# Binding a Mixed Surface: A Nanobody Against an FkbM-Type Methyltransferase

Our target is an FkbM domain-containing methyltransferase from Alphaproteobacteria. The site poses a mixed chemical problem. Its strands offer a greasy patch, Phe51, Val75 and Ile77, with polar Gln97 alongside. Around that patch lie charged lysines, Lys94 and Lys158, and loops with polar side chains and exposed backbone, such as Asn48, Asn49 and Asn160. A binder has to satisfy both characters at once.

Target sequence: MIKSFKEKYIKNLFFYHIYRYFKYKFRFFKSYGATGEDVLINKIFRKNNGFYVDVGALHPINGSLTYNLYKRGWVGINFDIIDENIRLLKLFRKYDQSINIAISSSSGKVNSYIFHPGSGLNTLEKKWADKWALNLKKNYLTKKVKKTTLTNILNKLKVNNHFDLLNIDVEGHEYEVLNGLDLKKFRPRIITVEIHVGKTEAIFKTSVFKYLKKNNYELISHYFHTSFFKAEEFIITEI

The binder is a nanobody, numbered here simply by position along the chain.

Starting binder sequence: DVQLQASGGGSVQAGGSLRLSCVASQNVFNVFLVGWYRQVPGSQRERVALIIGDNPVPAGSVEGRFTISRDNAKNSIYLQMNNLKPEDSAVYYCRAGGSDDYWGQGTQVTVSS

The predicted pose of the binder on its target:
Amino acid sequence: MIKSFKEKYIKNLFFYHIYRYFKYKFRFFKSYGATGEDVLINKIFRKNNGFYVDVGALHPINGSLTYNLYKRGWVGINFDIIDENIRLLKLFRKYDQSINIAISSSSGKVNSYIFHPGSGLNTLEKKWADKWALNLKKNYLTKKVKKTTLTNILNKLKVNNHFDLLNIDVEGHEYEVLNGLDLKKFRPRIITVEIHVGKTEAIFKTSVFKYLKKNNYELISHYFHTSFFKAEEFIITEI
Amino acid sequence: DVQLQASGGGSVQAGGSLRLSCVASQNVFNVFLVGWYRQVPGSQRERVALIIGDNPVPAGSVEGRFTISRDNAKNSIYLQMNNLKPEDSAVYYCRAGGSDDYWGQGTQVTVSS
């Protein structure tokens, strides 16, 4: 406790509050995600040197939910159907492994619908491609690509069963990605998945929600189009 | 119970070489992520050289000078450090990112000018 009334008064006045003003004015969080989802990811995971799997990685920095983690020593695996996107990831994300392959519910080949290499509209779902082509008056190319399941490729790569983050943003193919993952074996602590709904409560009726809940994942947040699911066994100590 | 024992550290003059070894009590290095990290007091633990999948990836600051290798038959990983600089002085930790995330206890490297 300040003994002198005059000292307490000065500390509670102008100079103390000016100092606090500047301290708070310069406190902000950098985001590379499209809508700031990566800021929440950074709050959930306080550790450095974690591990992620990013399905539909697209770009090494712009719109990335993992670039902030990468700068904190995290490493991971990036999947994308566009070879040019994978080349950029290899060039600028040297500590990650980046693989040009489609992730789905089975192995084989599948049609992809490509607007342009850097587009967020590229998809394996023809109905999504046709919708966007019509609505945005854009054309796409059809290209056959190899596909595999997450279970198959994570086993081949000898990935830890308990890794930190699985991000899925594949423009309509999210359920197939999840259905190809053995969630009894591979238990990502957090799954971020894009779910498009008109009303937030409609999330509870989606195939993605029902599948994740069946596998003991709980919805902890929905922000814009990104849903955050937590493995029930994982404890978030503080957000 | 898995133990990673790091060894091979010590004091060396600038321009010298050291070879670090990390021996595991079980086969834990046949996994996607293994490698060497280092830490200077007051700093975060930083990547030095990793093997990611089958690809060795040295940090830019040690590229051309440090070489990581893995010998699964001996449950070991190694770090060959050449042309050492005072900046390389740190505690070096080995890591295996298998089913559990295993870290060695560290080995001190000290490079004098």

In the starting model, the binder's first loop (CDR1) lays Phe32 over the greasy patch, while Asn30 hydrogen-bonds to target Lys158. The second loop (CDR2) sits by Lys94 and Tyr95, and Arg95 in the third loop (CDR3) reaches Asn49. Framework residues Gln44 and Arg47 add polar contacts. All the structures and binding outcomes here are computer estimates, the outcomes drawn from predicted interface scores; nothing has been measured.

Each design is compared with the parent, the best design so far.

## 1. Arg95→Leu with Asp100→His

Both changes sit in CDR3. This design is predicted to bind the target more loosely, so the parent stays. In the parent, Arg95 packs on target Asn49 and its side chain hydrogen-bonds to that residue's backbone. Leu95 finds no steady contact. Position 100 only shifts a faint touch from Asn160 to Asn49. Gln44 and Trp103 gain some packing on the Asn48–Asn49 loop, evidently not enough to compensate. A likely reason is that leucine cannot hydrogen-bond through its side chain, though the histidine may contribute too.

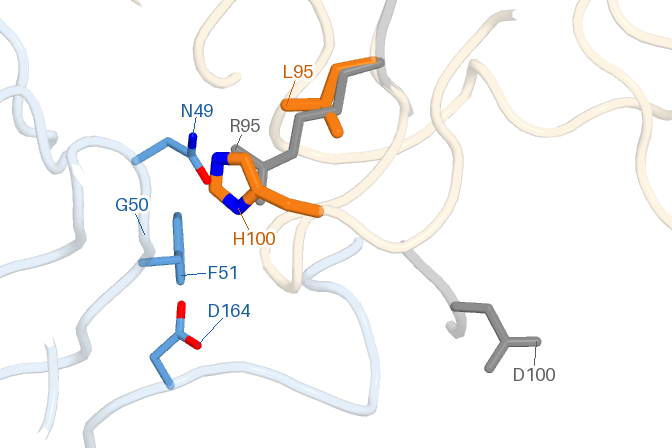
Close-up of Arg95→Leu and Asp100→His near target Asn49, Gly50, Phe51 and Asp164, with the old side chains gray, the new ones orange and the target's residues blue. These views use one predicted model apiece and draw its polar contacts as dashes; a bond that most other predictions lack is treated as absent in the text.

## 2. Val31→Ile with Asp100→Tyr

One change is in CDR1, the other in CDR3. With the parent as the point of comparison, the predicted outcome is a large loss, and the parent stays. Yet Tyr100 looks busy: it packs on target His162 and hydrogen-bonds to it, where Asp100 merely grazed Asn160. Ile31 keeps a light touch on Lys158 but loses the one on Leu157. These contacts do not explain so large a drop. A new hydrogen bond, then, is no guarantee of a better prediction.

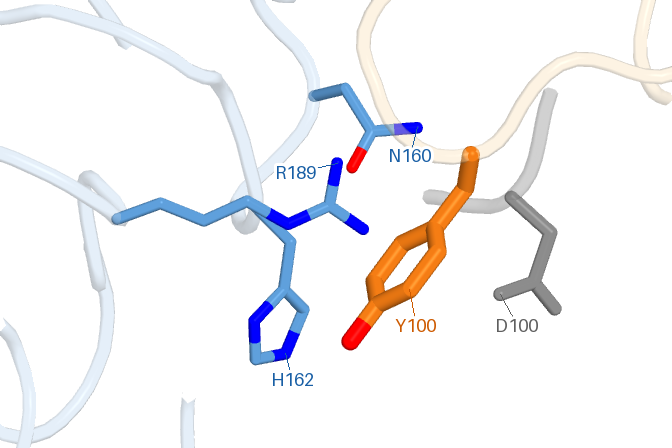
Close-up of Asp100→Tyr with target Asn160, His162 and Arg189.

## 3. Leu33→Val with Gly97→Arg

Again we touch CDR1 and CDR3 together. The binder carrying this pair is predicted to engage the target far less tightly than the parent does, and it is set aside. Val33 packs on target Phe51 instead of Val75. Arg97 hydrogen-bonds to the backbone of Asn49, where Gly97 only brushed Asn160. Elsewhere, Arg47 gains a bond to the backbone of Gly73 and Ile52 packs on Val75, but CDR2 loses Val57's packing on Lys94 and Pro58's backbone hydrogen bond to it. Those losses at Lys94 may be part of the cost; the pair cannot be separated.

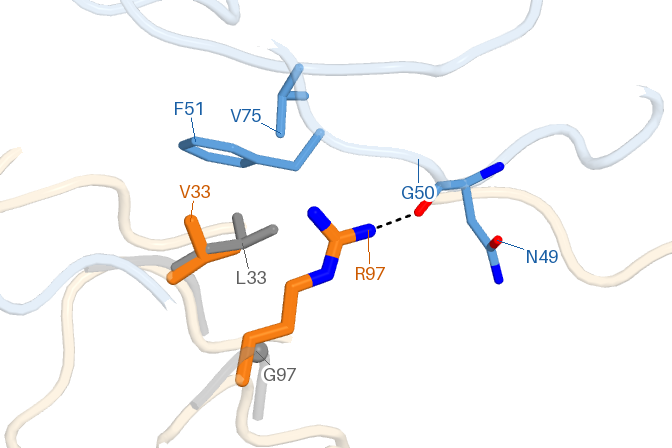
Close-up of Leu33→Val and Gly97→Arg with target Asn49, Gly50, Phe51 and Val75.

## 4. Asn30→Tyr with Leu33→Met

Both changes are in CDR1. With them in place, binding to the target appears greatly diminished in the prediction, and the parent is kept. Asn30 both packs on target Lys158 and hydrogen-bonds to it; Tyr30 keeps only the packing. Met33 still packs on Val75, as Leu33 does. Pro58 also loses its backbone bond to Lys94. The missing polar contact at Lys158 is a plausible contributor, but the methionine came along and cannot be cleared.

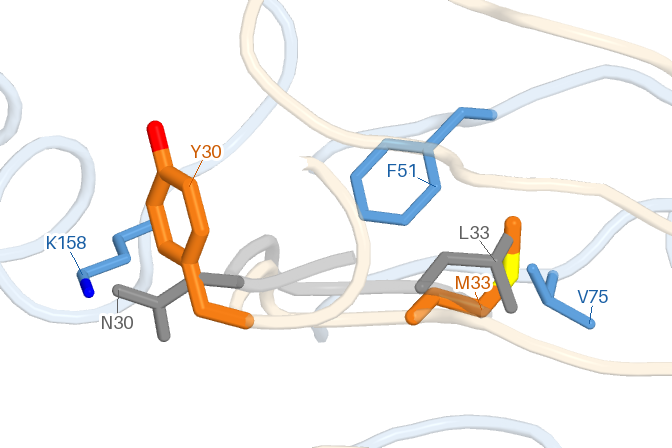
Close-up of Asn30→Tyr and Leu33→Met with target Phe51, Val75 and Lys158.

## 5. Ala59→Leu with Asp100→Ser

Here we change the end of CDR2 and, once more, position 100. This design is predicted to bind far more loosely, and it goes no further. Leu59 packs on target Lys94 and Tyr95, which Ala59 only skims, so local contact actually grows. Ser100 grazes Asn160 much as Asp100 did. What disappears is Pro58's backbone bond to Lys94. Perhaps the larger side chain crowds its neighbor, but that remains a guess.

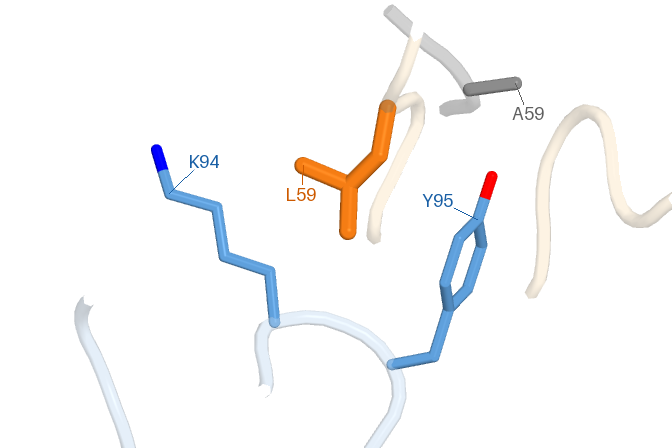
Close-up of Ala59→Leu with target Lys94 and Tyr95.

## 6. Ile52→Phe with Arg95→Gly and Gly97→Ser

Now three changes, one in CDR2 and two in CDR3. Set against the parent, the predicted outcome is a large loss, and the parent survives. In the parent, Ile52 packs on target Tyr95, Arg95 holds the Asn49 backbone, and Gly97 barely meets Asn160. The new complex is not modelled with confidence, so its contacts should not be read. We can note that glycine has no side chain with which to replace Arg95's hydrogen bond, but not how much that matters here.

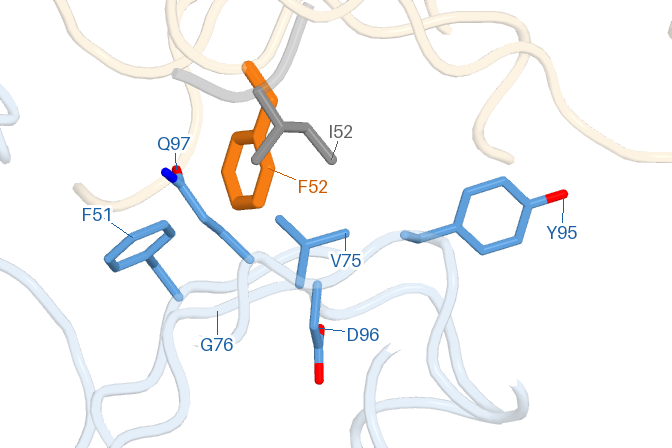
Close-up of Ile52→Phe with target Phe51, Val75, Gly76, Tyr95, Asp96 and Gln97.

## 7. Val31→Thr with Gly97→Leu

Back to CDR1 and CDR3. The binder bearing these changes is predicted to engage the target more tightly than the parent does. It becomes the new parent, so Thr31 and Leu97 carry forward. Val31 lightly touched target Leu157 and Lys158; Thr31's side chain hydrogen-bonds to the Lys158 backbone. Leu97 packs on Phe51 and Asn160, where glycine had little to offer. The chemistry fits on both counts, a hydroxyl for exposed backbone and a greasy side chain for Phe51, but the design does not tell us how the gain divides.

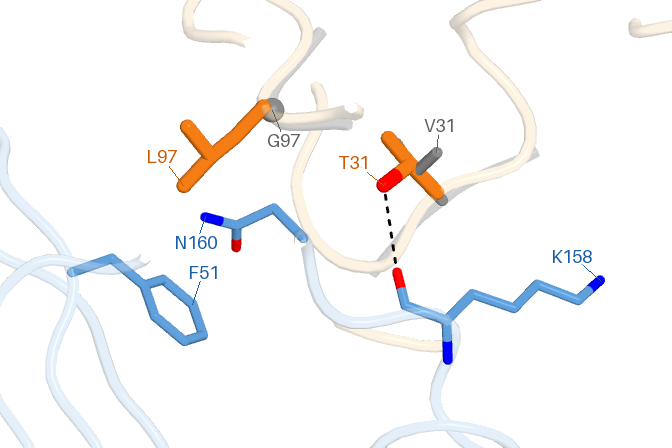
Close-up of Val31→Thr and Gly97→Leu with target Phe51, Lys158 and Asn160.

## 8. Asn30→Glu with Phe32→Ile and Ala59→Val

Two changes fall in CDR1 and one in CDR2. With all three present, binding is predicted to be diminished, and the parent stays. Glu30 forms a salt bridge with target Lys158, which sounds promising. Ile32 keeps its backbone hydrogen bond to Lys158 and much of the greasy packing, but gives up Gln97. Val59 grazes only Tyr95. One possible reason is that isoleucine lacks the broad, flat ring with which Phe32 covers the patch.

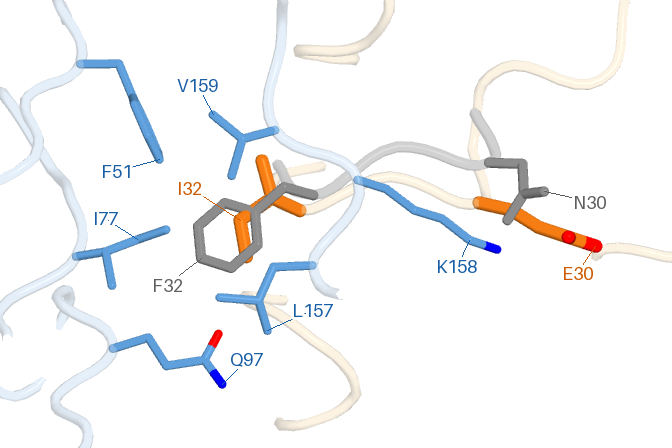
Close-up of Asn30→Glu and Phe32→Ile with target Phe51, Ile77, Gln97, Leu157, Lys158 and Val159.

## 9. Leu50→Met with Leu97→Gln

These sit in CDR2 and CDR3. This design is predicted to bind the target far more loosely, so Leu97 remains in the parent. There, Leu50 lightly touches target Val75 and Tyr95, while Leu97 packs on Phe51 and Asn160. The model of the new complex is too uncertain to yield contacts. Polar glutamine may be a poorer partner for Phe51 than leucine is, though the methionine could also matter.

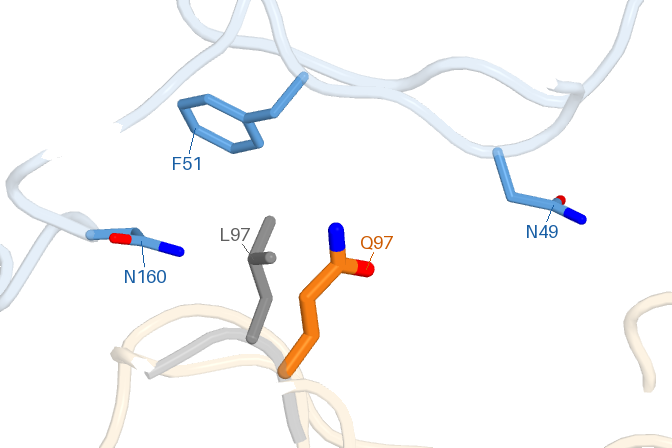
Close-up of Leu97→Gln with target Asn49, Phe51 and Asn160.

## 10. Asn30→Asp with Ile52→Leu and Asn55→Gln

One change is in CDR1, two in CDR2. Compared with the parent, the predicted outcome is a gain, and all three changes carry forward. Asp30 packs on target Lys158 and adds a salt bridge. Leu52 shifts from Tyr95 to Val75, Asp96 and Gln97, and Gln55 just reaches Gln97. Around them, Leu33 gains packing on Phe51, and Arg47 on Tyr70 and Val75. Opposite charges at Lys158 offer a sensible partial reason; no single change earns the credit.

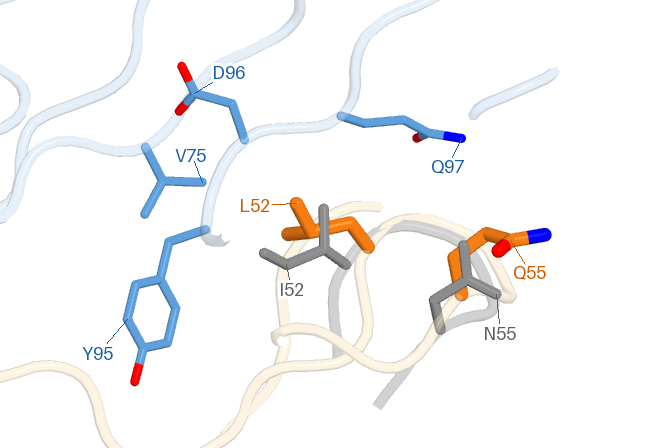
Close-up of Ile52→Leu and Asn55→Gln with target Val75, Tyr95, Asp96 and Gln97.

## 11. Thr31→Val with Leu33→Phe and Gly98→Gln

Two CDR1 changes meet one in CDR3. The binder bearing them is predicted to engage the target far less tightly than the parent, which stands. Val31 loses the hydrogen bond to the Lys158 backbone. Phe33 packs on the same Phe51 and Val75 as Leu33, and Gln98 only grazes Asn160 and Asn161. Arg47 loses its contacts with Tyr70 and its backbone bond to Tyr95, while Gly60 gains one there. Valine's lack of a hydroxyl probably contributes, alongside whatever the other two changes do.

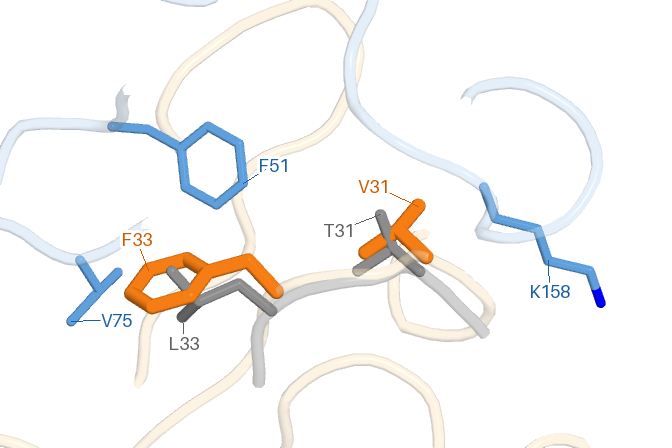
Close-up of Thr31→Val and Leu33→Phe with target Phe51, Val75 and Lys158.

## 12. Asp30→Glu with Gln55→Tyr

This pair revisits CDR1 and CDR2. In its presence, predicted binding appears greatly diminished, and Asp30 and Gln55 stay. Glu30 keeps the salt bridge to target Lys158 but not the packing. Tyr55 touches Gln97 as faintly as Gln55 does. Arg47 also loses its packing on Tyr70 and Val75 and its backbone bond to Tyr95. The longer glutamate may fit less snugly against the lysine, but charge is clearly not the whole story.

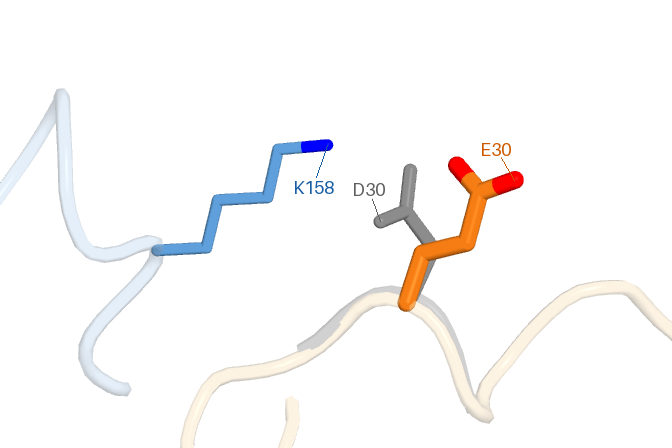
Close-up of Asp30→Glu with target Lys158.

## 13. Asp30→Tyr with Leu50→Val

Same two loops, different chemistry. This design is predicted to bind far more loosely than the parent, which is retained. Tyr30 hardly meets target Lys158, and the salt bridge is gone. Leu50 packs on Val75 and Tyr95 in the parent; Val50 has no steady contact. Thr31's bond to the Lys158 backbone and Leu33's packing on Phe51 also vanish. Gln44 trades its bond to the Asn48 side chain for bonds to the backbones of Arg46 and Asn48, and Arg47 gains one to Gly73's. The uncharged tyrosine and the shorter valine may both cost something.

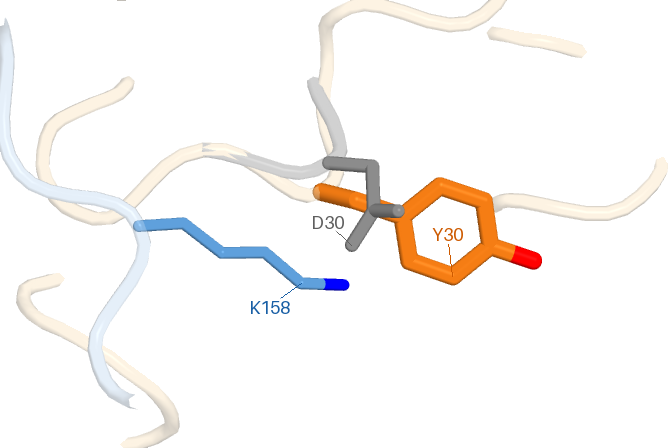
Close-up of Asp30→Tyr with target Lys158.

## 14. Pro58→Ala with Gly98→Ala

Two small residues arrive, in CDR2 and CDR3. Measured against the parent, the predicted outcome is a gain, and both alanines carry forward. Curiously, Ala58 touches less: Pro58 packed on target Lys94 and Tyr95, and Ala58 only brushes Tyr95. Its neighbors take over. Val57 and Ala59 pack on Lys94, and Ala59 makes a backbone hydrogen bond to Tyr95, although Arg47 loses its own. Ala98 grazes Asn160 as glycine did. Perhaps the smaller alanine at 58 gives those neighbors room.

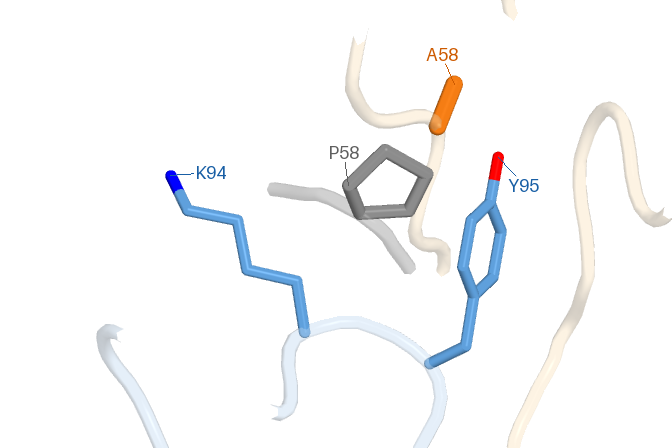
Close-up of Pro58→Ala with target Lys94 and Tyr95.

## 15. Val34→Pro with Asp100→Arg

The last pair lies in CDR1 and CDR3. The binder carrying it is predicted to engage the target far less tightly than the parent does, and it is dropped. Neither position has a steady target contact before or after. The losses lie elsewhere: Thr31's bond to the Lys158 backbone, Arg47's packing on Tyr70, and Val48's backbone bond to Tyr95. Proline is rigid and may disturb the loop from within, but the arginine's reversed charge is not ruled out.

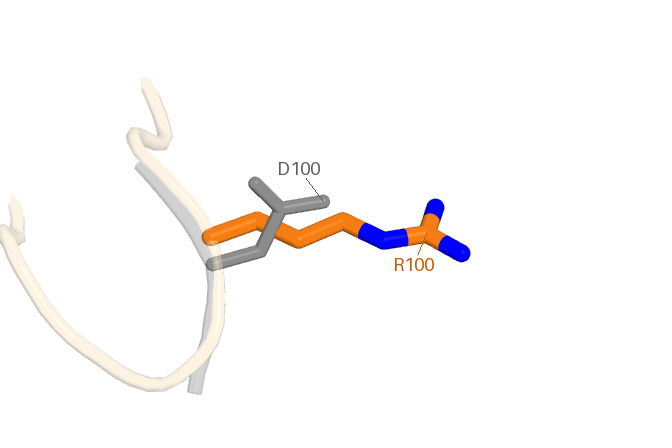
Close-up of Asp100→Arg, with no target residue close enough to be drawn.

## The best design

The best design overall is the one from design 14. It carries Asp30, Thr31, Leu52, Gln55, Ala58, Leu97 and Ala98, and it is predicted to bind far better than the starting binder, with a confidently modelled interface.

Final binder sequence: DVQLQASGGGSVQAGGSLRLSCVASQNVFDTFLVGWYRQVPGSQRERVALILGDQPVAAGSVEGRFTISRDNAKNSIYLQMNNLKPEDSAVYYCRALASDDYWGQGTQVTVSS

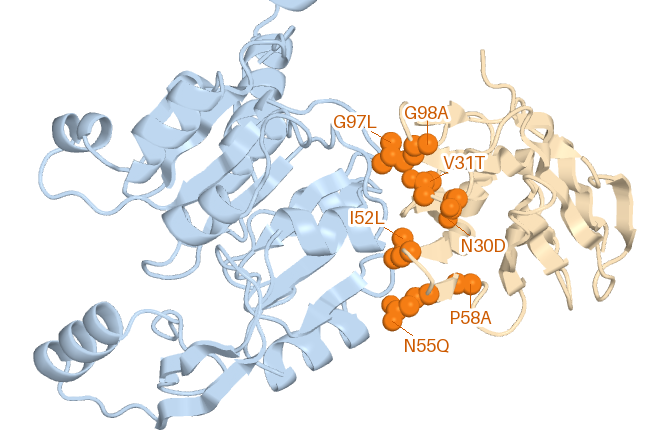
The whole final complex, with the target pale blue, the binder pale orange and the side chains that differ from the start shown as orange spheres.

## What this target wants from a binder

The predictions favor a greasy center with polar, correctly charged edges. In CDR1, Phe32 covers the strand patch, and isoleucine there appears only in a weaker design. Leu33 supports it on Phe51 and Val75; valine, methionine and phenylalanine all come with losses, always in company. At Lys158, position 30 favors a short acid that both packs and pairs charge, while position 31 favors threonine, whose side chain can bond to backbone.

In CDR2, leucines at 50 and 52 suit the ground around Val75 and Tyr95. Small residues at 58 and 59 seem to suit the stretch beside Lys94. In CDR3, Arg95 serves the Asn49 backbone, and Leu97 suits Phe51 better than the polar or charged residues tried. Gln44, Arg47 and Glu63, which pairs with Lys94, also hold contacts in the final model, but none was varied.

What to avoid? The predictions warn against losing Arg95, adding bulk at 59, or replacing Asp100: all four substitutes there fall in losing designs, though its own contacts are faint. Because every design combines changes, treat these as leanings, not isolated effects. And count contacts with caution: several designs gain one locally and are still predicted to bind worse.